Editing a minibinder against Nocardioides RsbW

The target is the serine/threonine-protein kinase RsbW from Nocardioides, possibly just one domain of it.

Target sequence: MITRDTTSDVELRLPTDSAFISVLRTATAGLAARLDFTLDDLEDVRMAVGEAAALVLEAAEPGADLTIRYWLAPRELTIAVSTTAGSVVPERDSFAWTVLTTLAEEATATTEEGIFQVTLRTASSIDVSGGDVDPRAGVDG

The site lies on the target's helices and combines a largely hydrophobic patch with charged, mostly acidic side chains. The binder is a helical miniprotein of 63 residues.

Starting binder sequence: MSEEEEEIESRLKVYVRIYNKAMKEGGSEDAEAEILRQMREHAKKKGLPELADRFLEYIEKQQ

This is the structural model for those sequences.
Amino acid sequence: MITRDTTSDVELRLPTDSAFISVLRTATAGLAARLDFTLDDLEDVRMAVGEAAALVLEAAEPGADLTIRYWLAPRELTIAVSTTAGSVVPERDSFAWTVLTTLAEEATATTEEGIFQVTLRTASSIDVSGGDVDPRAGVDG
Amino acid sequence: MSEEEEEIESRLKVYVRIYNKAMKEGGSEDAEAEILRQMREHAKKKGLPELADRFLEYIEKQQ
Repeated sequence: MITRDTTSDVELRLPTDSAFISVLRTATAGLAARLDFTLDDLEDVRMAVGEAAALVLEAAEPGADLTIRYWLAPRELTIAVSTTAGSVVPERDSFAWTVLTTLAEEATATTEEGIFQVTLRTASSIDVSGGDVDPRAGVDG
Repeated sequence: MSEEEEEIESRLKVYVRIYNKAMKEGGSEDAEAEILRQMREHAKKKGLPELADRFLEYIEKQQ
């Protein structure tokens, strides 16, 4: 479930300038490192958010800001990257979307009221079968 | 390994995962050709021409 209706735990506002994508990737990796992500997961998340930001920059009107919001949960990081949309937004079936859906558990895009947003749900690849009790098997209810 | 080589290796892993997924999901000659074209253009946008070369070498080994 995408948590875009809840208050984010962290928010960044950056210029819509590709020079700042490295700042975004670094911040994202730092947050994910708190969530039991493996080194490979951290690289995947870093690349995913960079790709999402590049897509959002393509959609941005001149002078807009890039807004990034994070929701942190055990072994899961949800990231929303958004901007004020200009003339053309990337198509759903573009290669960048294929990259995002490969790197993240879930990737979606919305354009509402002139705001183009890419939302990523990412999770640690650590084997959960041994460390996570099946809630359905143990839930009384 | 240089920073550029590390970036290329990381991105190559992603391209390989995308290619393998597409072929498993019923890849066709048209879908494969489109993926290869898109990956080449994507590598150009990143300024990493070696990435495109490395990926094409991977694909040739699969054939």

On the target, the patch includes M47, F95, T98, V99, T102 and L103, and the charged residues include R25, E43, D44, R46, E51 and E58. The binder meets them with helices 1 and 2.

Each design is made from the best one so far, called the baseline, and compared with it. Every structure here, like every gain, loss or tie, is a computational estimate rather than a measurement.

1. Q: What does S28A, in a binder loop, do?

A: Computed binding stays about level. Neither serine nor alanine keeps contact with the target, so the hydroxyl seems dispensable. A salt bridge appears between binder E7 and target R25 without any net benefit, and the starting design remains the baseline.

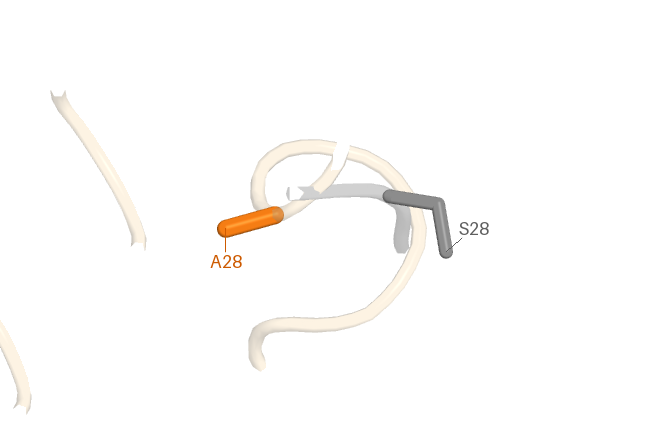
S28A, with no target residue near enough to draw; close-ups show old side chains in gray, new ones in orange and target residues in blue. These views use one predicted model apiece and draw its polar contacts as dashes; the text counts only contacts that most of the models share.

2. Q: How does the binder fare with Y15F in helix 1 and K61A in helix 3?

A: It outperforms the baseline in silico, and both edits are carried forward. The binder's F15 rests against target F95 as the tyrosine did, while position 61 has no lasting target contact either way. Binder E7 and R11 gain salt bridges to target R25 and E51, respectively, and binder H42 loses its hydrogen bond to E51. A less polar ring may suit the patch, but neither edit is tested alone.

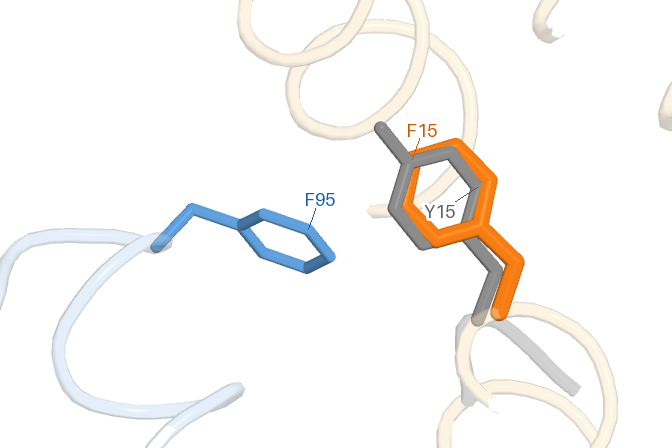
Y15F beside target F95.

3. Q: What follows from R17Y in helix 1 together with H42F in helix 2?

A: Computed binding goes down sharply. Binder R17 had a salt bridge to target D44 and a hydrogen bond to the backbone of T102. In a shifted pose, tyrosine touches target E43, D44, M47 and L103 and hydrogen-bonds to D44, but cannot pair with its charge. Binder F42 also gives up the histidine's contacts with target F95 and A96. Either loss could outweigh the new contacts.

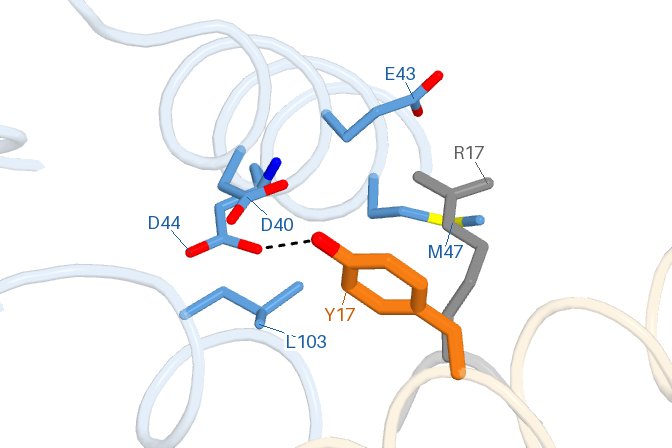
R17Y with target D40, E43, D44, M47 and L103, the old binder laid onto the new pose.

4. Q: What happens with F15T and I18L, both in helix 1?

A: This is a far poorer predicted binder, and it cannot be placed reliably on the target. In the baseline, both binder residues touch target F95, and I18 also reaches T98, V99 and T102. Removing a ring while reshaping its neighbor plausibly disrupts this hydrophobic cluster.

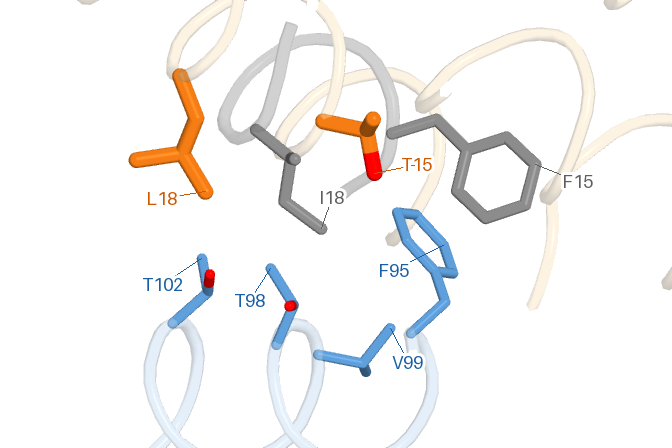
F15T and I18L laid onto the earlier design's pose, with target F95, T98, V99 and T102.

5. Q: How do R17K and I18M, in the same helix, compare with the baseline?

A: The design underperforms heavily in silico, with no dependable bound arrangement. Lysine keeps the charge but lacks arginine's broad hydrogen-bonding group, which may be needed to engage target D44 and T102 at once. Methionine is hydrophobic but more flexible than isoleucine. Which change costs more is unknown.

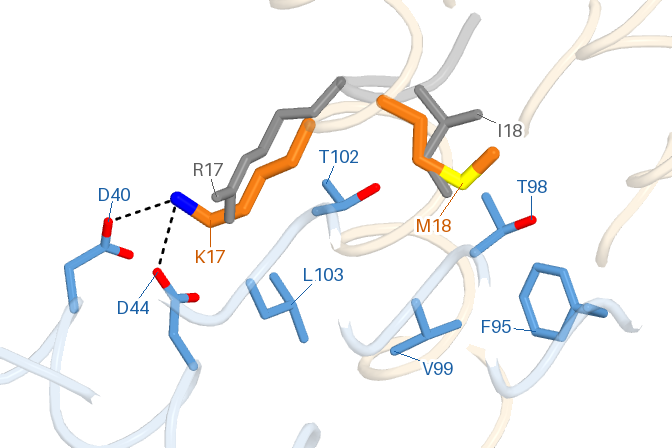
R17K and I18M with target residues including D44, F95, V99 and T102.

6. Q: What does I18V do on its own?

A: Computed binding goes down. One carbon shorter, valine keeps target V99 and T102 and picks up L103, but loses F95 and T98. The binder shifts, gaining some contacts while its E7, S10 and R11 let go of target R25, E43 and M47, respectively. Isoleucine's extra reach appears to help seat helix 1.

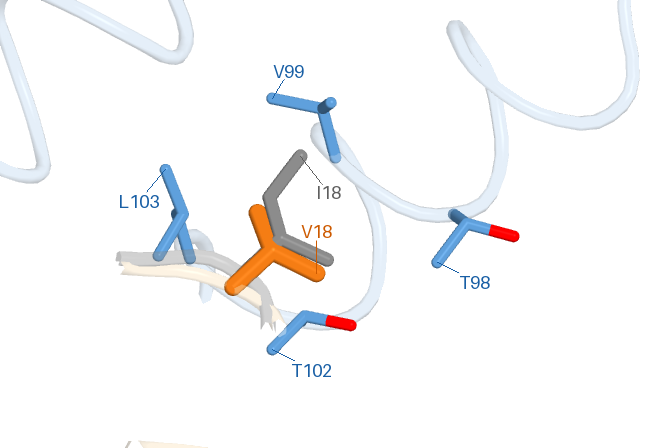
I18V with target T98, V99, T102 and L103, the old binder laid onto the new pose.

7. Q: What is the effect of K46D, a charge reversal in helix 2?

A: The design is inferior by the score. The binder's lysine formed a salt bridge with target E51, whereas aspartate puts a negative charge beside that same acid. Trading attraction for repulsion is the likely cause.

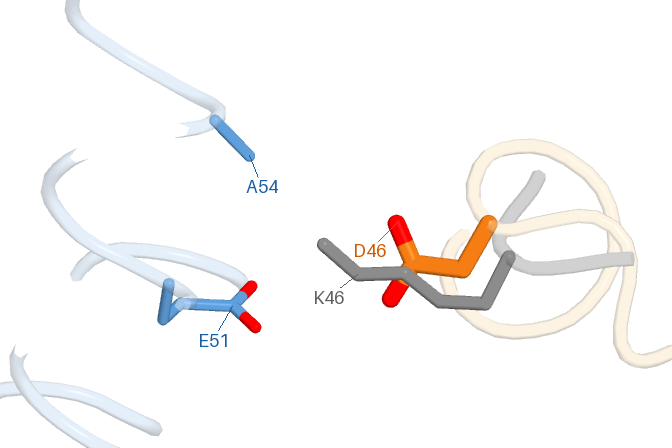
K46D near target E51 and A54.

8. Q: How does F15L in helix 1 turn out?

A: It gives a poorer predicted binder. Leucine still touches target F95, but binder S10 loses its hydrogen bond to target E43, and binder H42 parts from target A96. A broad aromatic ring may support the surrounding interface better than a smaller aliphatic group.

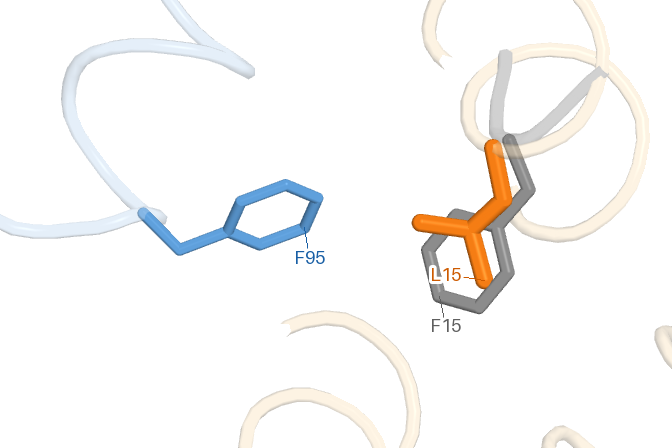
F15L beside target F95.

9. Q: What comes of pairing R17H with I18L?

A: Computed binding drops steeply, and no trustworthy pose emerges. Histidine is short and mostly uncharged, so it probably cannot reproduce the arginine's salt bridge to target D44. Leucine branches at a different carbon from isoleucine and may fit the patch less well, though the two effects cannot be separated.

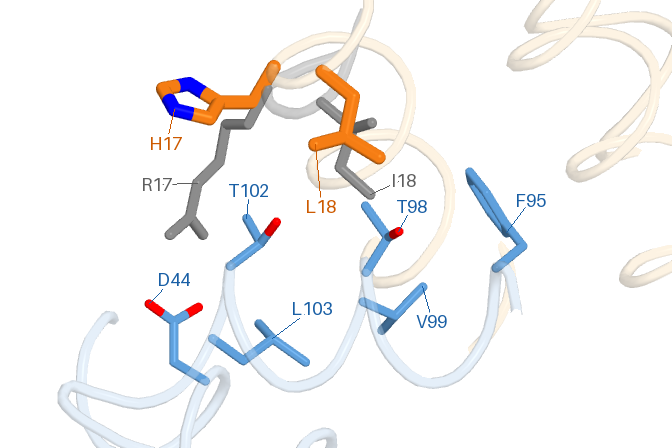
R17H and I18L laid onto the earlier design's pose, with target D44, F95, T98, V99, T102 and L103.

10. Q: What about I18R in helix 1 with M39F in helix 2?

A: This design is far inferior by the score, and its placement is uncertain. Arginine brings a charge to where binder I18 met a largely nonpolar surface, which is likely costly. Binder M39 lay against target F95, and a rigid ring there might add crowding.

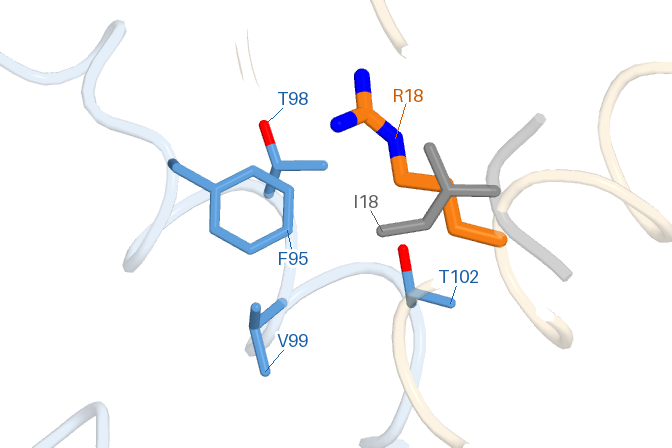
I18R with target F95, T98, V99 and T102.

11. Q: Does K45T in helix 2 change the prediction?

A: Computed binding is essentially unchanged, and the edit is not kept. Binder K45 formed a salt bridge with target E58, while threonine makes no persistent contact. That ion pair seems to contribute little, as is common when water competes for the charges.

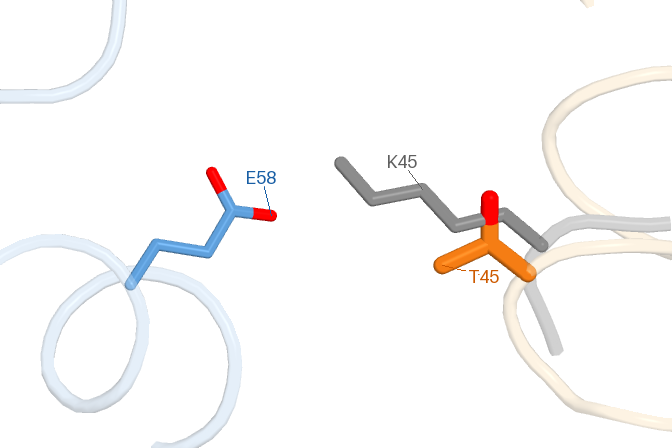
K45T near target E58.

12. Q: What do I35L and L36F, adjacent in helix 2, do together?

A: Computed binding goes up, and this design becomes the baseline. Binder L35 reaches target F95, which isoleucine did not, while position 36 stays out of the interface. Binder V14 and R17 lose packing against target M47 and T102, respectively. Fuller enclosure of F95 may explain the gain, but F36 could also help within the binder's fold.

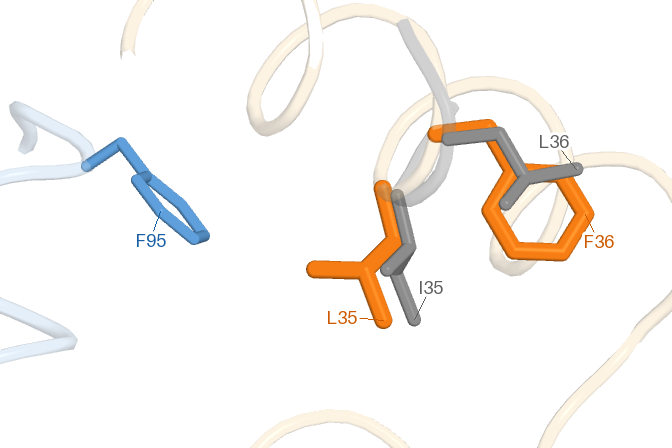
I35L and L36F with target F95.

13. Q: How does the new baseline respond to I18L plus K46D?

A: The result is a much poorer predicted binder. Binder L18 keeps target F95, V99 and T102 but loses T98, and D46 again sits by the like-charged target E51. Binder R11 and F15 also lose touch with target M47 and F95, respectively. The drop exceeds that of K46D alone, which suggests that leucine adds a cost, although the baselines differ.

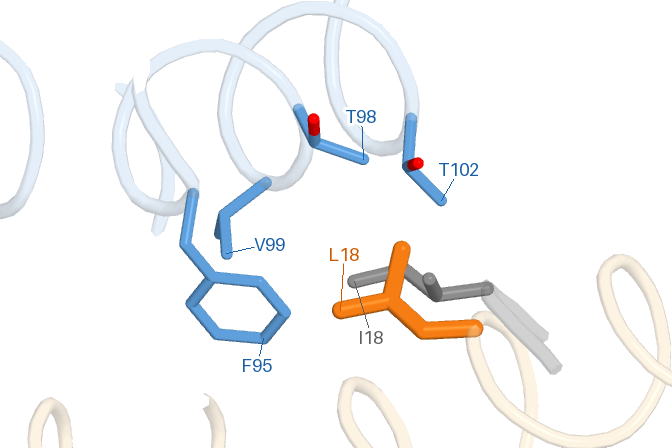
I18L with target F95, T98, V99 and T102.

14. Q: What is the outcome of L35Y in helix 2?

A: It underperforms in silico by a wide margin. Tyrosine still contacts target F95, but binder I18 no longer does, even as binder V14 regains target M47. The larger, more polar side chain may disturb how the binder's residues share the F95 ring.

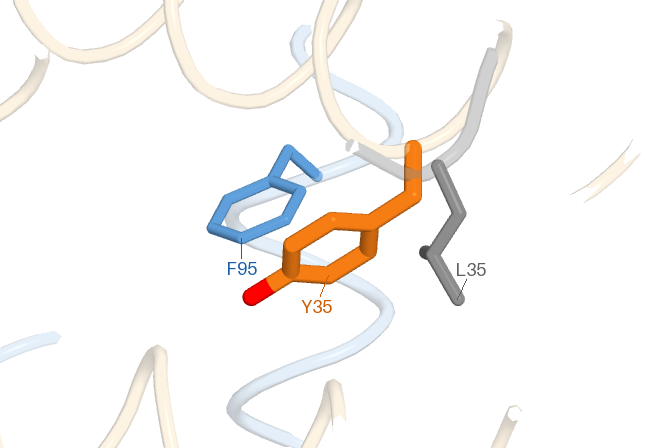
L35Y beside target F95.

15. Q: Where do F15G and R17Q in helix 1 leave the design?

A: Computed binding falls a long way. Glycine has no side chain to offer target F95 and tends to destabilize helices. Glutamine only grazes target D44 and L103, without the arginine's salt bridge or its hydrogen bond to the T102 backbone. Both edits probably contribute.

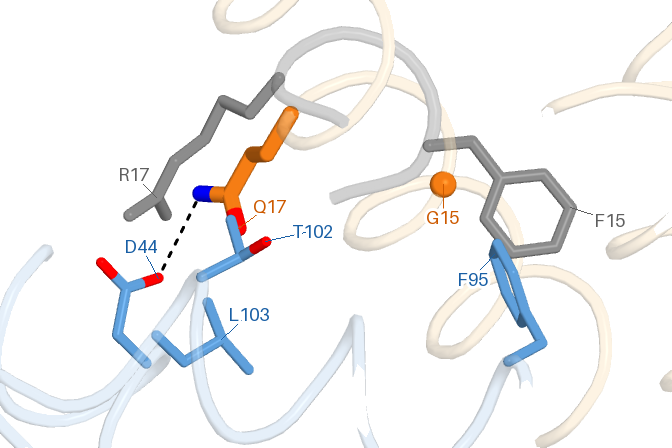
F15G and R17Q with target D44, F95, T102 and L103.

16. Q: How does E7Q, early in helix 1, compare?

A: By the score, it is inferior. Binder E7 paired with target R25, and the similarly sized but neutral glutamine holds no stable contact. Packing returns between binder V14 and target M47, and between binder R17 and target T102, but apparently does not make up for the lost charge.

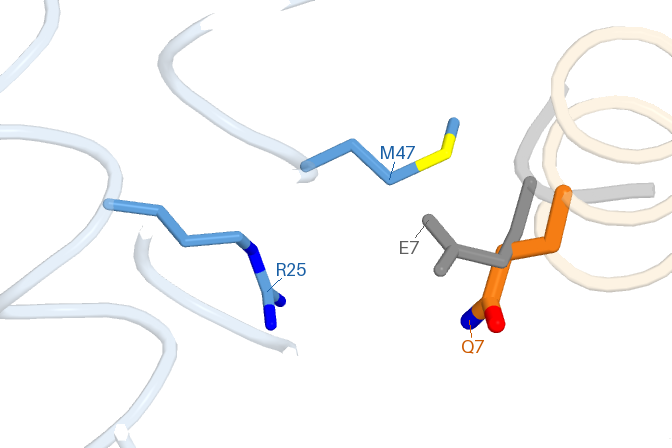
E7Q with target R25 and M47.

17. Q: What does V14I in helix 1 do?

A: It makes a better predicted binder and is kept. The baseline's valine touched only target L103, whereas isoleucine spans M47 and L103. Binder S10 also gains contact with M47, and binder R17 again rests against target T102. The added carbon probably fills space along the hydrophobic patch.

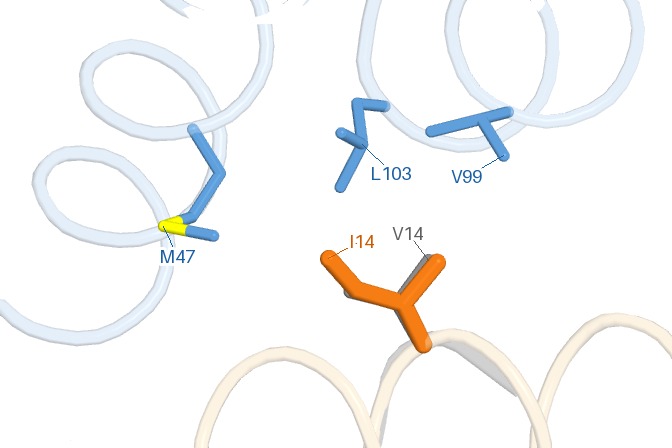
V14I with target M47, V99 and L103.

Design 17 is the best overall. It carries V14I, Y15F, I35L, L36F and K61A, far outperforms the start in silico, and has a confidently predicted interface.

Final binder sequence: MSEEEEEIESRLKIFVRIYNKAMKEGGSEDAEAELFRQMREHAKKKGLPELADRFLEYIEAQQ

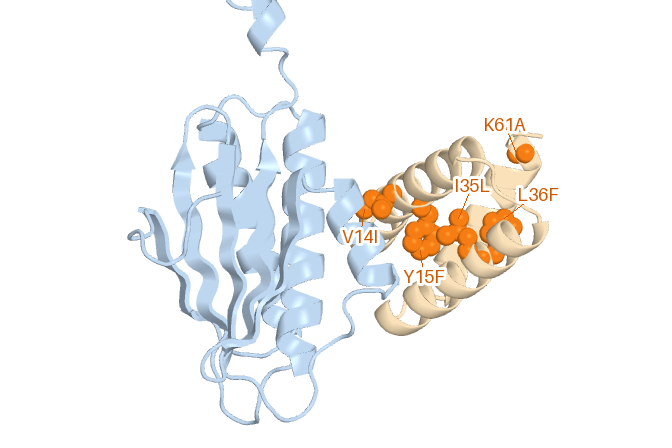
The final complex, with the target pale blue, the binder pale orange and side chains that differ from the start as orange spheres.

The predictions favor a closely fitted hydrophobic center. Binder F15, I18, L35, Q38, M39 and H42 gather around target F95, while binder I14 covers target M47 and L103. Shape appears to matter as much as hydrophobicity: among the residues tried, the preferences are isoleucine at 14 and 18, phenylalanine at 15 and leucine at 35.

Around that center, they favor complementary charges: glutamate at binder position 7 for target R25, lysine at 46 for target E51, and arginine at 17 for target D44 and the T102 backbone, although R17 is only ever changed alongside another residue. Binder positions 28 and 45 tolerate the substitutions tried. The predictions argue against shortening, reshaping or charging I18, removing the ring at 15, placing tyrosine at 35, neutralizing E7, or setting an acid opposite target E51.